Biochemist: The target is a two-component system response regulator from Methanobacteriaceae.

Target sequence: MVIEDEAIISLDLCFKLKDKGFTVYHSDDYHDALKIISEKKPDLIITDLKLKSGFVGIDLYNKFKKDGYKFIIISGTDHDKKLDDFIKSENLVFVSKPFVFEDLFEKINELLNK

Starting nanobody, numbered sequentially along its chain: QVQLQESGGGLVQAGGSLRLSCAASGSNFRFKAAGWYRQAPGKEREFVAGIESSGETMYADSVKGRFTISRDNDTVYLQMNSLKPEDTAVYYCAALLYFTDDLYHSALYWGQGTQVTVSS

A model of the two together, with the target as the first chain:
């Protein structure tokens, strides 16, 4: 599951993941993401920390963290101490924008293949 | 379901031009983004160009200034000028589409590819 509102980034990320053999679902909206996660039960959720509609990544994580979903958080270059403390306390897998797909793919493999 | 069909490939002399088209078949969809990828023999697929619904574009450095991506409703075009033998590849159209009955839910589609061959 990919949750990202920058459309060309979303296209390229989804393309590269499908080229690696993943089944990929995409959303740019919190409520649509809830429906997809509930219906498709993805093995991994890759989410932007913040969409134009608000903080989606944290809300999704808190909603689903006890259900055994694996998460990778994608964040911009600037996030505050509260977010840093949250990431550390929850031991979240995190990737900073801008990122190289190979770095993200390495983290995906660590989460899914271990 | 939606199918993407590429057209406009073929054989062209170096320095020549081709225009690729990507038509989406189906109904009740809109695109968020579309793009072109290419794969030369023995190489990985690489990004060529992308366009989003707002009209914003992105290009690989290797094609910048020579290739132009554009769209007309449900059709995406790649104008390829000043072609070089290095541009020889199978070109794939890819699109991130959403359906009017499933707002904000989008899915990735890609086509079967069209061969472009640039002779020296």
């Amino acid at each position: 599951m990919v949750i990202e509102d920058e459309a060309i980034i979303s296209l390229d990320l989804c393309f590269k993941l499908k080229d690696k053999g993943f089944t990929v679902y995409h959303s740019d909206d919190y409520h649509d993401a809830l429906k997809i996660i509930s219906e498709k039960k993805p093995d991994l959720i890759i989410t932007d920390l913040k969409l134009k509609s608000g903080f989606v990544g944290i809300d999704l994580y808190n909603k689903f963290k006890k259900d055994g979903y694996k998460f990778i958080i994608i964040s911009g270059t600037d996030h505050d101490k509260k977010l840093d403390d949250f990431i550390k306390s929850e031991n979240l897998v995190f990737v900073s924008k801008p990122f190289v797909f190979e770095d993200l793919f390495e983290k995906i493999n660590e989460l899914l293949n271990k | 379901q939606v199918q993407l069909q590429e057209s406009g490939g073929g054989l062209v002399q170096a320095g020549g031009s081709l225009r690729l088209s990507c038509a989406a078949s189906g109904s009740n969809f809109r695109f968020k983004a579309a793009g072109w990828y290419r794969q030369a023999p023995g190489k990985e697929r690489e990004f060529v160009a992308g366009i989003e619904s707002s009209g914003e574009t992105m290009y690989a450095d290797s094609v910048k200034g020579r290739f132009t991506i554009s769209r007309d409703n449900d059709t995406v075009y790649l104008q390829m000028n000043s072609l070089k033998p290095e541009d020889t590849a199978v070109y794939y159209c890819a699109a991130l589409l959403y359906f009017t009955d499933d707002l904000y839910h989008s899915a990735l589609y890609w086509g079967q590819g069209t061969q472009v061959t640039v002779s020296s």

Structural biologist: All the structures and binding outcomes we discuss are computed predictions, not measurements.

Biochemist: What happens with Y104A and S106Y, both in the binder's CDR3?

Structural biologist: This candidate ranks about level with the start, which remains our working design. Binder Tyr104 rests against target Asp29 and Asp32, whereas alanine only grazes Asp32. Binder Ser106 hydrogen-bonds to target His26, and tyrosine packs against it instead. The two effects may be small, or they may cancel.

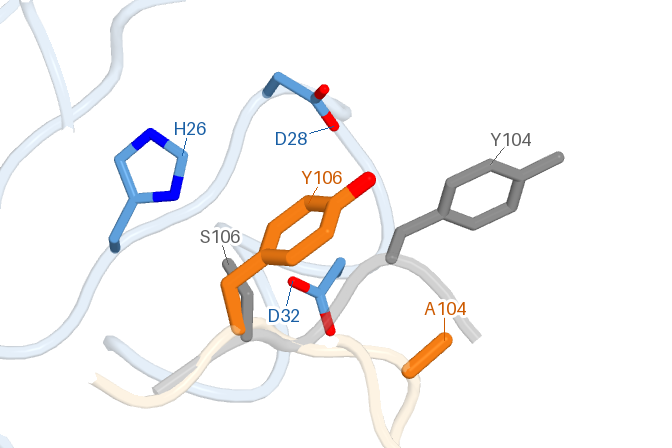
Y104A and S106Y near target His26, Asp28 and Asp32, with old side chains in gray, new ones in orange and target residues in blue. Here and below, any dashes link polar atoms that lie close in one sampled model; only those that persist from model to model count as bonds in the text.

Biochemist: How about G35D in CDR1 with G50T in CDR2?

Structural biologist: That pair ranks worse and is dropped. Binder Gly35 and Gly50 lie just within reach of target Leu11 and Ile8, respectively. The candidate has no reliable pose, so I can only infer that added bulk, or a charge beside those hydrophobic residues, fits poorly.

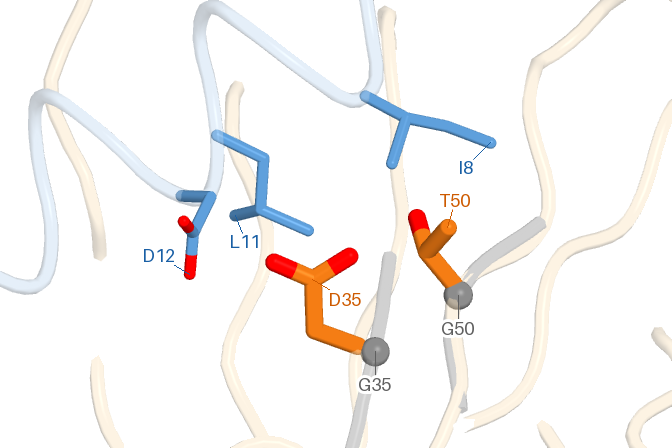
G35D and G50T, shown with target Ile8, Leu11 and Asp12.

Biochemist: And A94W with D102P, in CDR3?

Structural biologist: By the model, it is less likely to bind, so neither is kept. Binder Ala94 sits against target Phe15, and binder Asp102 is near the like charge of target Asp32. Removing that repulsion sounds helpful, but tryptophan may crowd Phe15, or proline may distort the loop. Without a dependable pose, both explanations stay open.

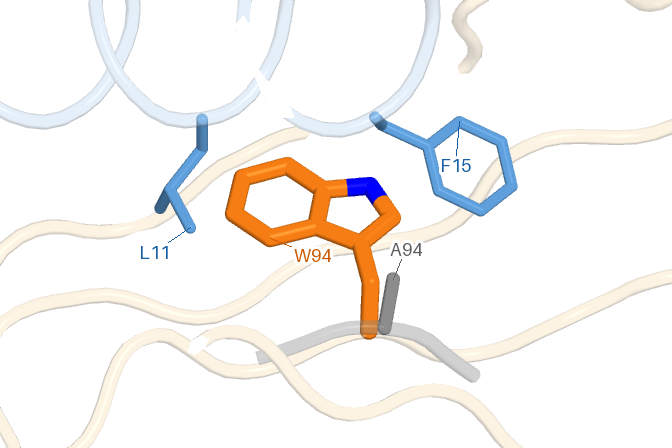
A94W beside target Leu11 and Phe15.

Biochemist: What do Y98R and Y104W do in that loop?

Structural biologist: They rank better and become part of the working design. Binder Tyr98 has no consistent partner, while arginine forms salt bridges with target Asp28 and Asp32. Binder Trp104 keeps the contact with target Asp32 and trades Asp29 for Lys35 and Glu39. Binder Ser106 also gains packing against target His26. Charge pairing and a broader ring against the helix are both plausible contributors.

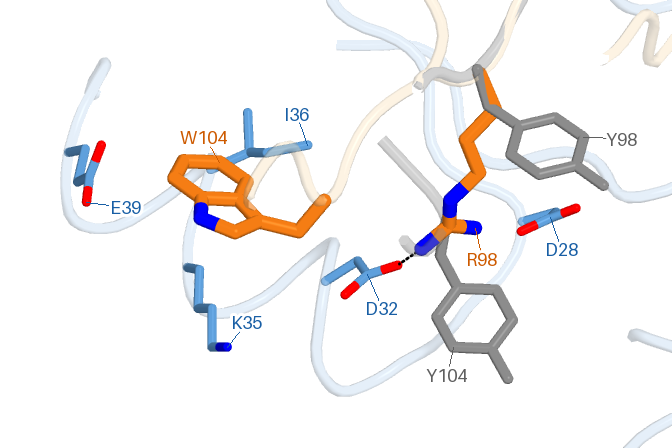
Y98R and Y104W among target Asp28, Asp32, Lys35, Ile36 and Glu39.

Biochemist: What about E52D in CDR2 and H105Y in CDR3?

Structural biologist: The candidate ranks far worse, and we keep neither. In the working design, binder Glu52 lies against target Ala7 and Ile8, and binder His105 against target Ile36. Aspartate shortens one side chain and tyrosine enlarges the other, but the model cannot place this candidate with confidence, so its contacts cannot say which matters.

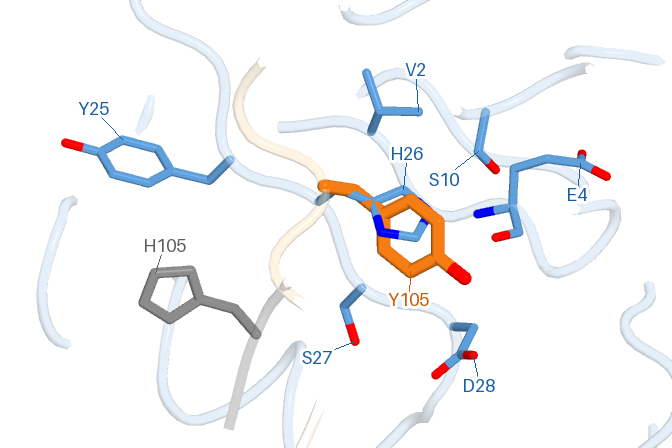
H105Y overlaid on the working design's pose, with target residues including Tyr25, His26 and Ser27.

Biochemist: Suppose we combine W104L and S106Y.

Structural biologist: That ranks worse, leaving the working design unchanged. Binder Leu104 holds target Lys35 and picks up Ile36, but gives up Asp32 and Glu39. Binder Ser106 packs against target His26 and shares a backbone hydrogen bond with it, while tyrosine hardly reaches it. Binder Arg98 loses both salt bridges, and Leu108 loses target Cys14. The loop may be shifting, at a cost that new contacts from binder Lys32 to target Ala7 and His26 do not cover.

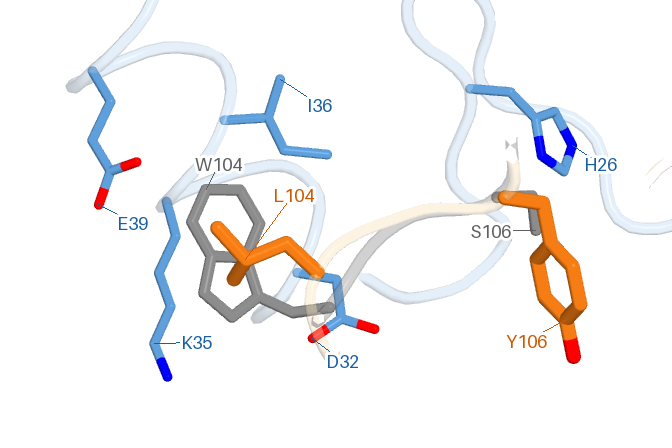
W104L and S106Y with target His26, Asp32, Lys35, Ile36 and Glu39.

Biochemist: How do I51F and M58R fare in CDR2?

Structural biologist: The model makes binding less likely, so both are set aside. Binder position 51 still only brushes target Ile8, and Arg58 leans on Ile8 as methionine does. The contacts don't explain the decline, though a charge next to isoleucine could be unfavorable.

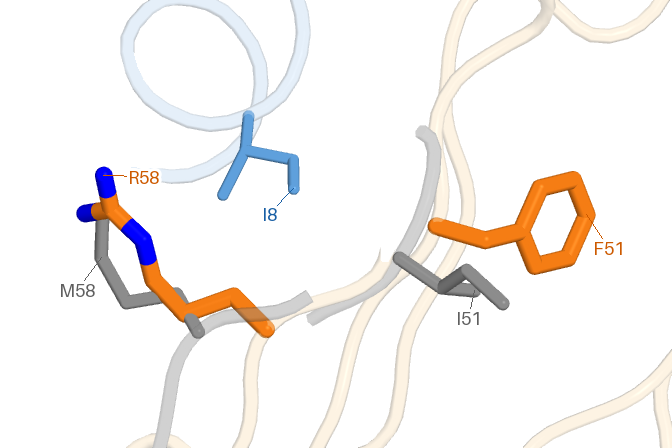
I51F and M58R around target Ile8.

Biochemist: What if H105Y comes with its CDR3 neighbor A107E?

Structural biologist: This ranks better, and both carry forward. Binder Tyr105 retains histidine's contact with target Ile36 and adds Tyr25 and Lys40, whose ring and long carbon chain suit an aromatic partner. Binder Ala107 has no lasting contact, whereas glutamate meets target Tyr25. Binder Leu108 gains target Leu11, although Arg98 loses its bridge to target Asp28. Either substitution could drive the gain, but Tyr105 is evidently tolerated here, which casts suspicion on E52D in the earlier pairing.

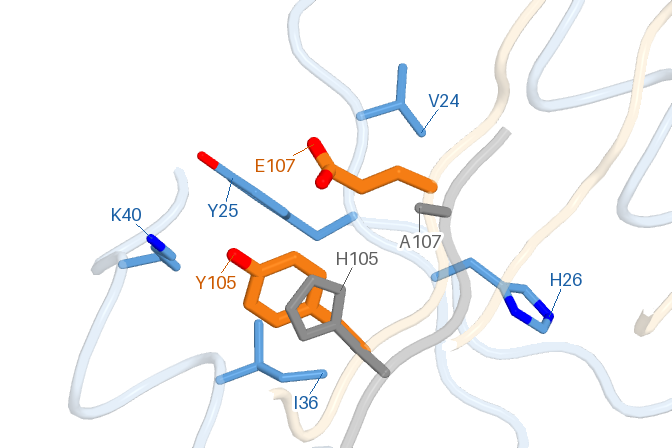
H105Y and A107E near target Val24, Tyr25, His26, Ile36 and Lys40.

Biochemist: Staying in CDR3, what about L96F and S106G?

Structural biologist: Predicted binding becomes far less likely, and the pair is discarded. Binder Leu96 nestles among target Ser10, Leu11, Cys14 and His26, while Ser106 pairs with the backbone of that same histidine. No trustworthy pose emerges for the candidate. Phenylalanine might overfill the space, or glycine might loosen the backbone pairing.

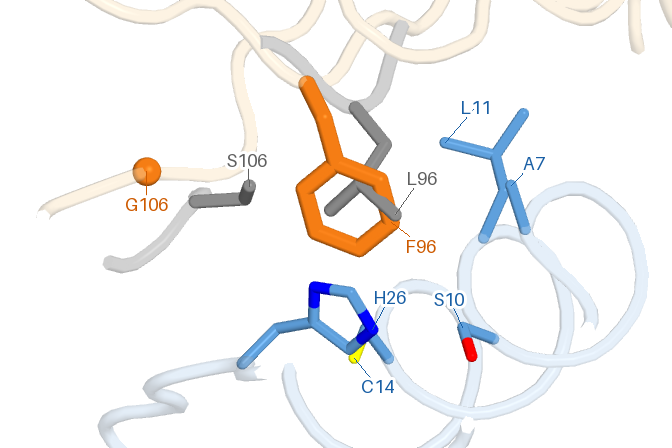
L96F and S106G with target Ala7, Ser10, Leu11, Cys14 and His26.

Biochemist: And A33E in CDR1, together with L108I in CDR3?

Structural biologist: It ranks far worse, so the working design stands. Binder Ala33 touches target Ala7 and Leu11, but glutamate keeps only Ala7. Binder Ile108 preserves leucine's contacts with target Leu11, Cys14 and Phe15 and its backbone hydrogen bond to Lys18. Framework Tyr37 gains target Leu11 but loses Phe15 and its hydrogen bond to Asp12. I suspect the charge on a hydrophobic patch, though it isn't tested alone.

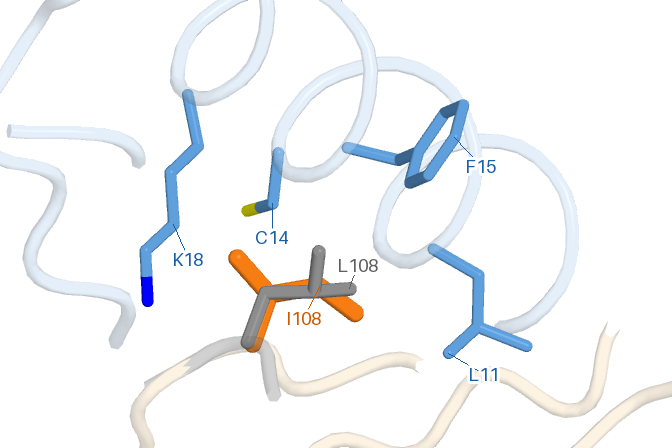
L108I against target Leu11, Cys14, Phe15 and Lys18.

Biochemist: Where does N28S in CDR1, with W104L, come out?

Structural biologist: It ranks better and becomes the working design. Binder position 28 has no stable target contact as either residue. Binder Leu104 keeps tryptophan's contacts with target Asp32 and Lys35 and adds Ile36, a natural hydrophobic partner. The gain comes even though binder Arg98 loses its bridge to target Asp32 and Glu107 loosens from target Tyr25. Leucine may fit this helix better, but an indirect contribution from Ser28 is possible.

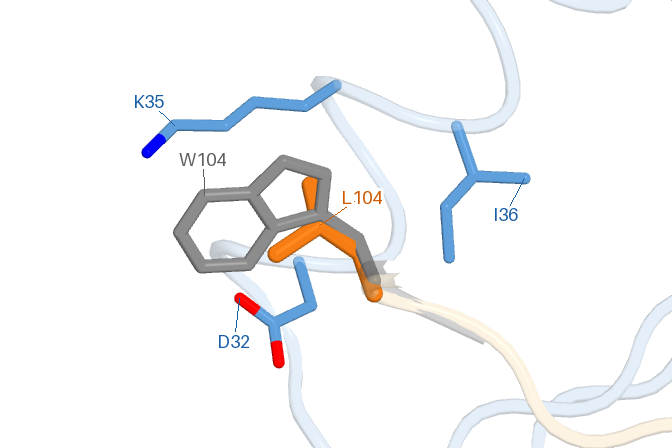
W104L beside target Asp32, Lys35 and Ile36.

Biochemist: What comes of shortening two acids, with E56D in CDR2 and E107D in CDR3?

Structural biologist: The model finds this far less likely to bind, and neither stays. Binder position 56 skims target Ile8 either way. Binder Asp107 swaps glancing contacts with target Val24 and Tyr25 for a salt bridge to Lys18. Other contacts appear, including binder Arg98's bridge to target Asp32, but binder Ala94 loses target Phe15 and Leu96 loses target Cys14. Perhaps new polar contacts cannot repay the loss of central packing.

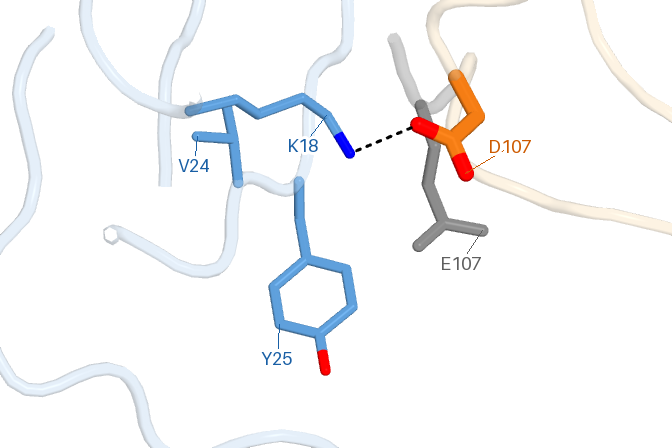
E107D with target Lys18, Val24 and Tyr25.

Biochemist: How about G35P in CDR1 and Y109F in CDR3?

Structural biologist: They rank far worse and are left behind. Binder Gly35 only grazes target Leu11, as binder Tyr109 does target Lys18, and the candidate's placement is uncertain. Both candidates that replace Gly35 lose ground, which suggests a need for its small size or backbone freedom, although each carries a second substitution.

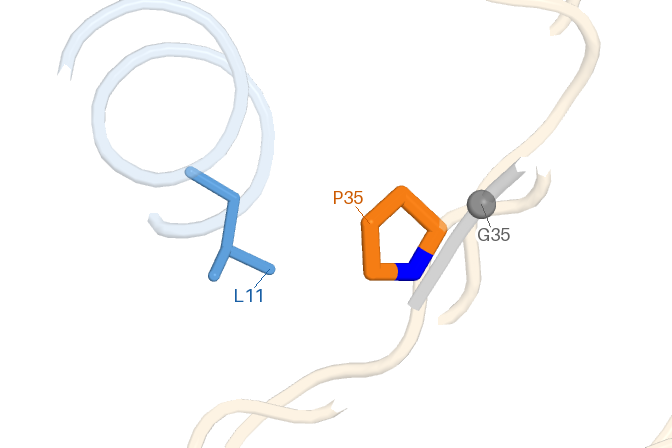
G35P near target Leu11.

Biochemist: What does K32L in CDR1 do alongside S106Y?

Structural biologist: Binding is much less likely by the model, so we retain the working design. Binder Lys32 forms a salt bridge with target Asp28, and leucine exchanges it for contact with target Ala7. Binder Tyr106 keeps serine's backbone bond and packing with target His26. The missing charge pair is the visible loss, but tyrosine may share the blame.

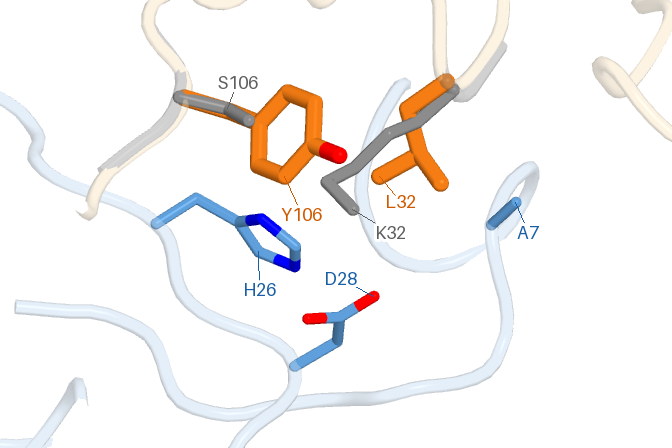
K32L and S106Y with target Ala7, His26 and Asp28.

Biochemist: And E52D paired with S106Y?

Structural biologist: This ranks far worse and isn't adopted. The binder takes a different pose. Its residue 52 leaves target Ala7 and Ile8 for Phe15. Its residue 106 leaves target His26 for Ile9, Asp12, Leu13, Phe99 and Phe101, hydrogen-bonding to Asp12 and the Phe99 backbone. Those contacts belong to another arrangement, so they don't reinforce the original interface.

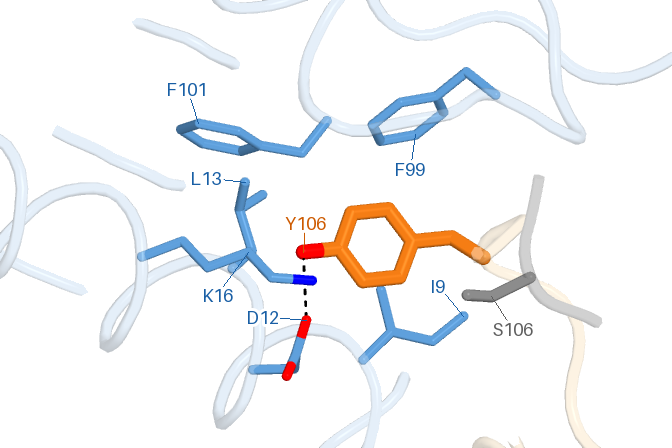
S106Y among target Ile9, Asp12, Leu13, Lys16, Phe99 and Phe101.

Biochemist: What about T100L in CDR3 with S106Y?

Structural biologist: It ranks worse, so neither is taken up. Binder position 100 finds no regular partner before or after, and Tyr106 maintains the interactions with target His26. Binder Lys32 even gains contact with target Ala7 and a hydrogen bond to His26. These contacts leave the decline unexplained.

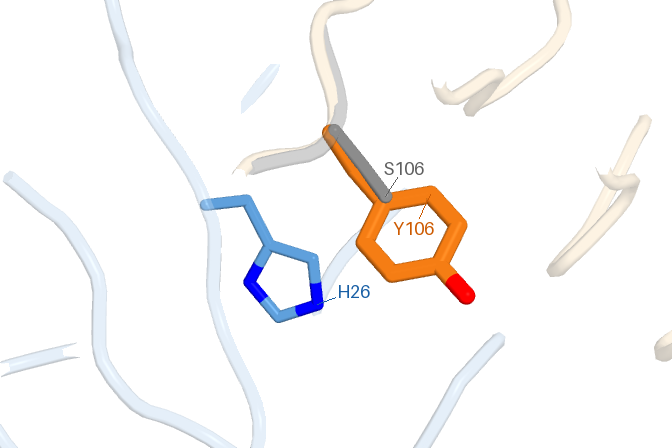
S106Y next to target His26.

Biochemist: Which design is best overall?

Structural biologist: The one carrying N28S, Y98R, Y104L, H105Y and A107E. It ranks far better than the start, and its interface is predicted with confidence.

Final sequence: QVQLQESGGGLVQAGGSLRLSCAASGSSFRFKAAGWYRQAPGKEREFVAGIESSGETMYADSVKGRFTISRDNDTVYLQMNSLKPEDTAVYYCAALLRFTDDLLYSELYWGQGTQVTVSS

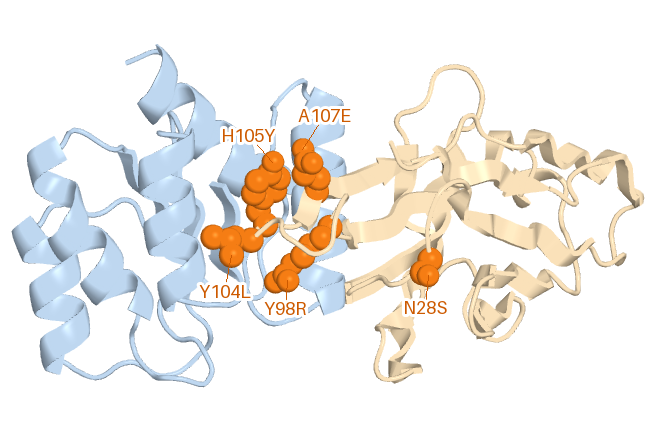
The whole final complex, with the target in pale blue, the binder in pale orange and side chains that differ from the start as orange spheres.

Biochemist: So what does this target want from a binder?

Structural biologist: The predictions favor close, largely hydrophobic packing along the target helix bearing Ala7, Ile8, Leu11, Cys14 and Phe15. The binder supplies small Ala33 and Ala94, aliphatic Leu96 and Leu108, the long chains of Glu52 and Met58, and framework aromatics Tyr37, Phe47 and Trp110. Around these, positive binder Lys32 and Arg45 pair with target Asp28 and Asp19, and Tyr37 hydrogen-bonds to target Asp12.

Near target Ile36, they favor leucine at binder position 104 and tyrosine at 105, followed by Ser106 bonded to the backbone of target His26. Binder Arg98 and Glu107 are retained, but their initial contacts fade, so their role is uncertain.

Since the substitutions come in pairs, the warnings are tentative. The predictions argue against replacing binder Gly35, enlarging Ala94 or Leu96, putting an acid at 33, removing the charge at 32 or shortening Glu52. No candidate with tyrosine or glycine at 106 ranks better, and extra salt bridges are no assurance of a gain when packing on the central helix is lost.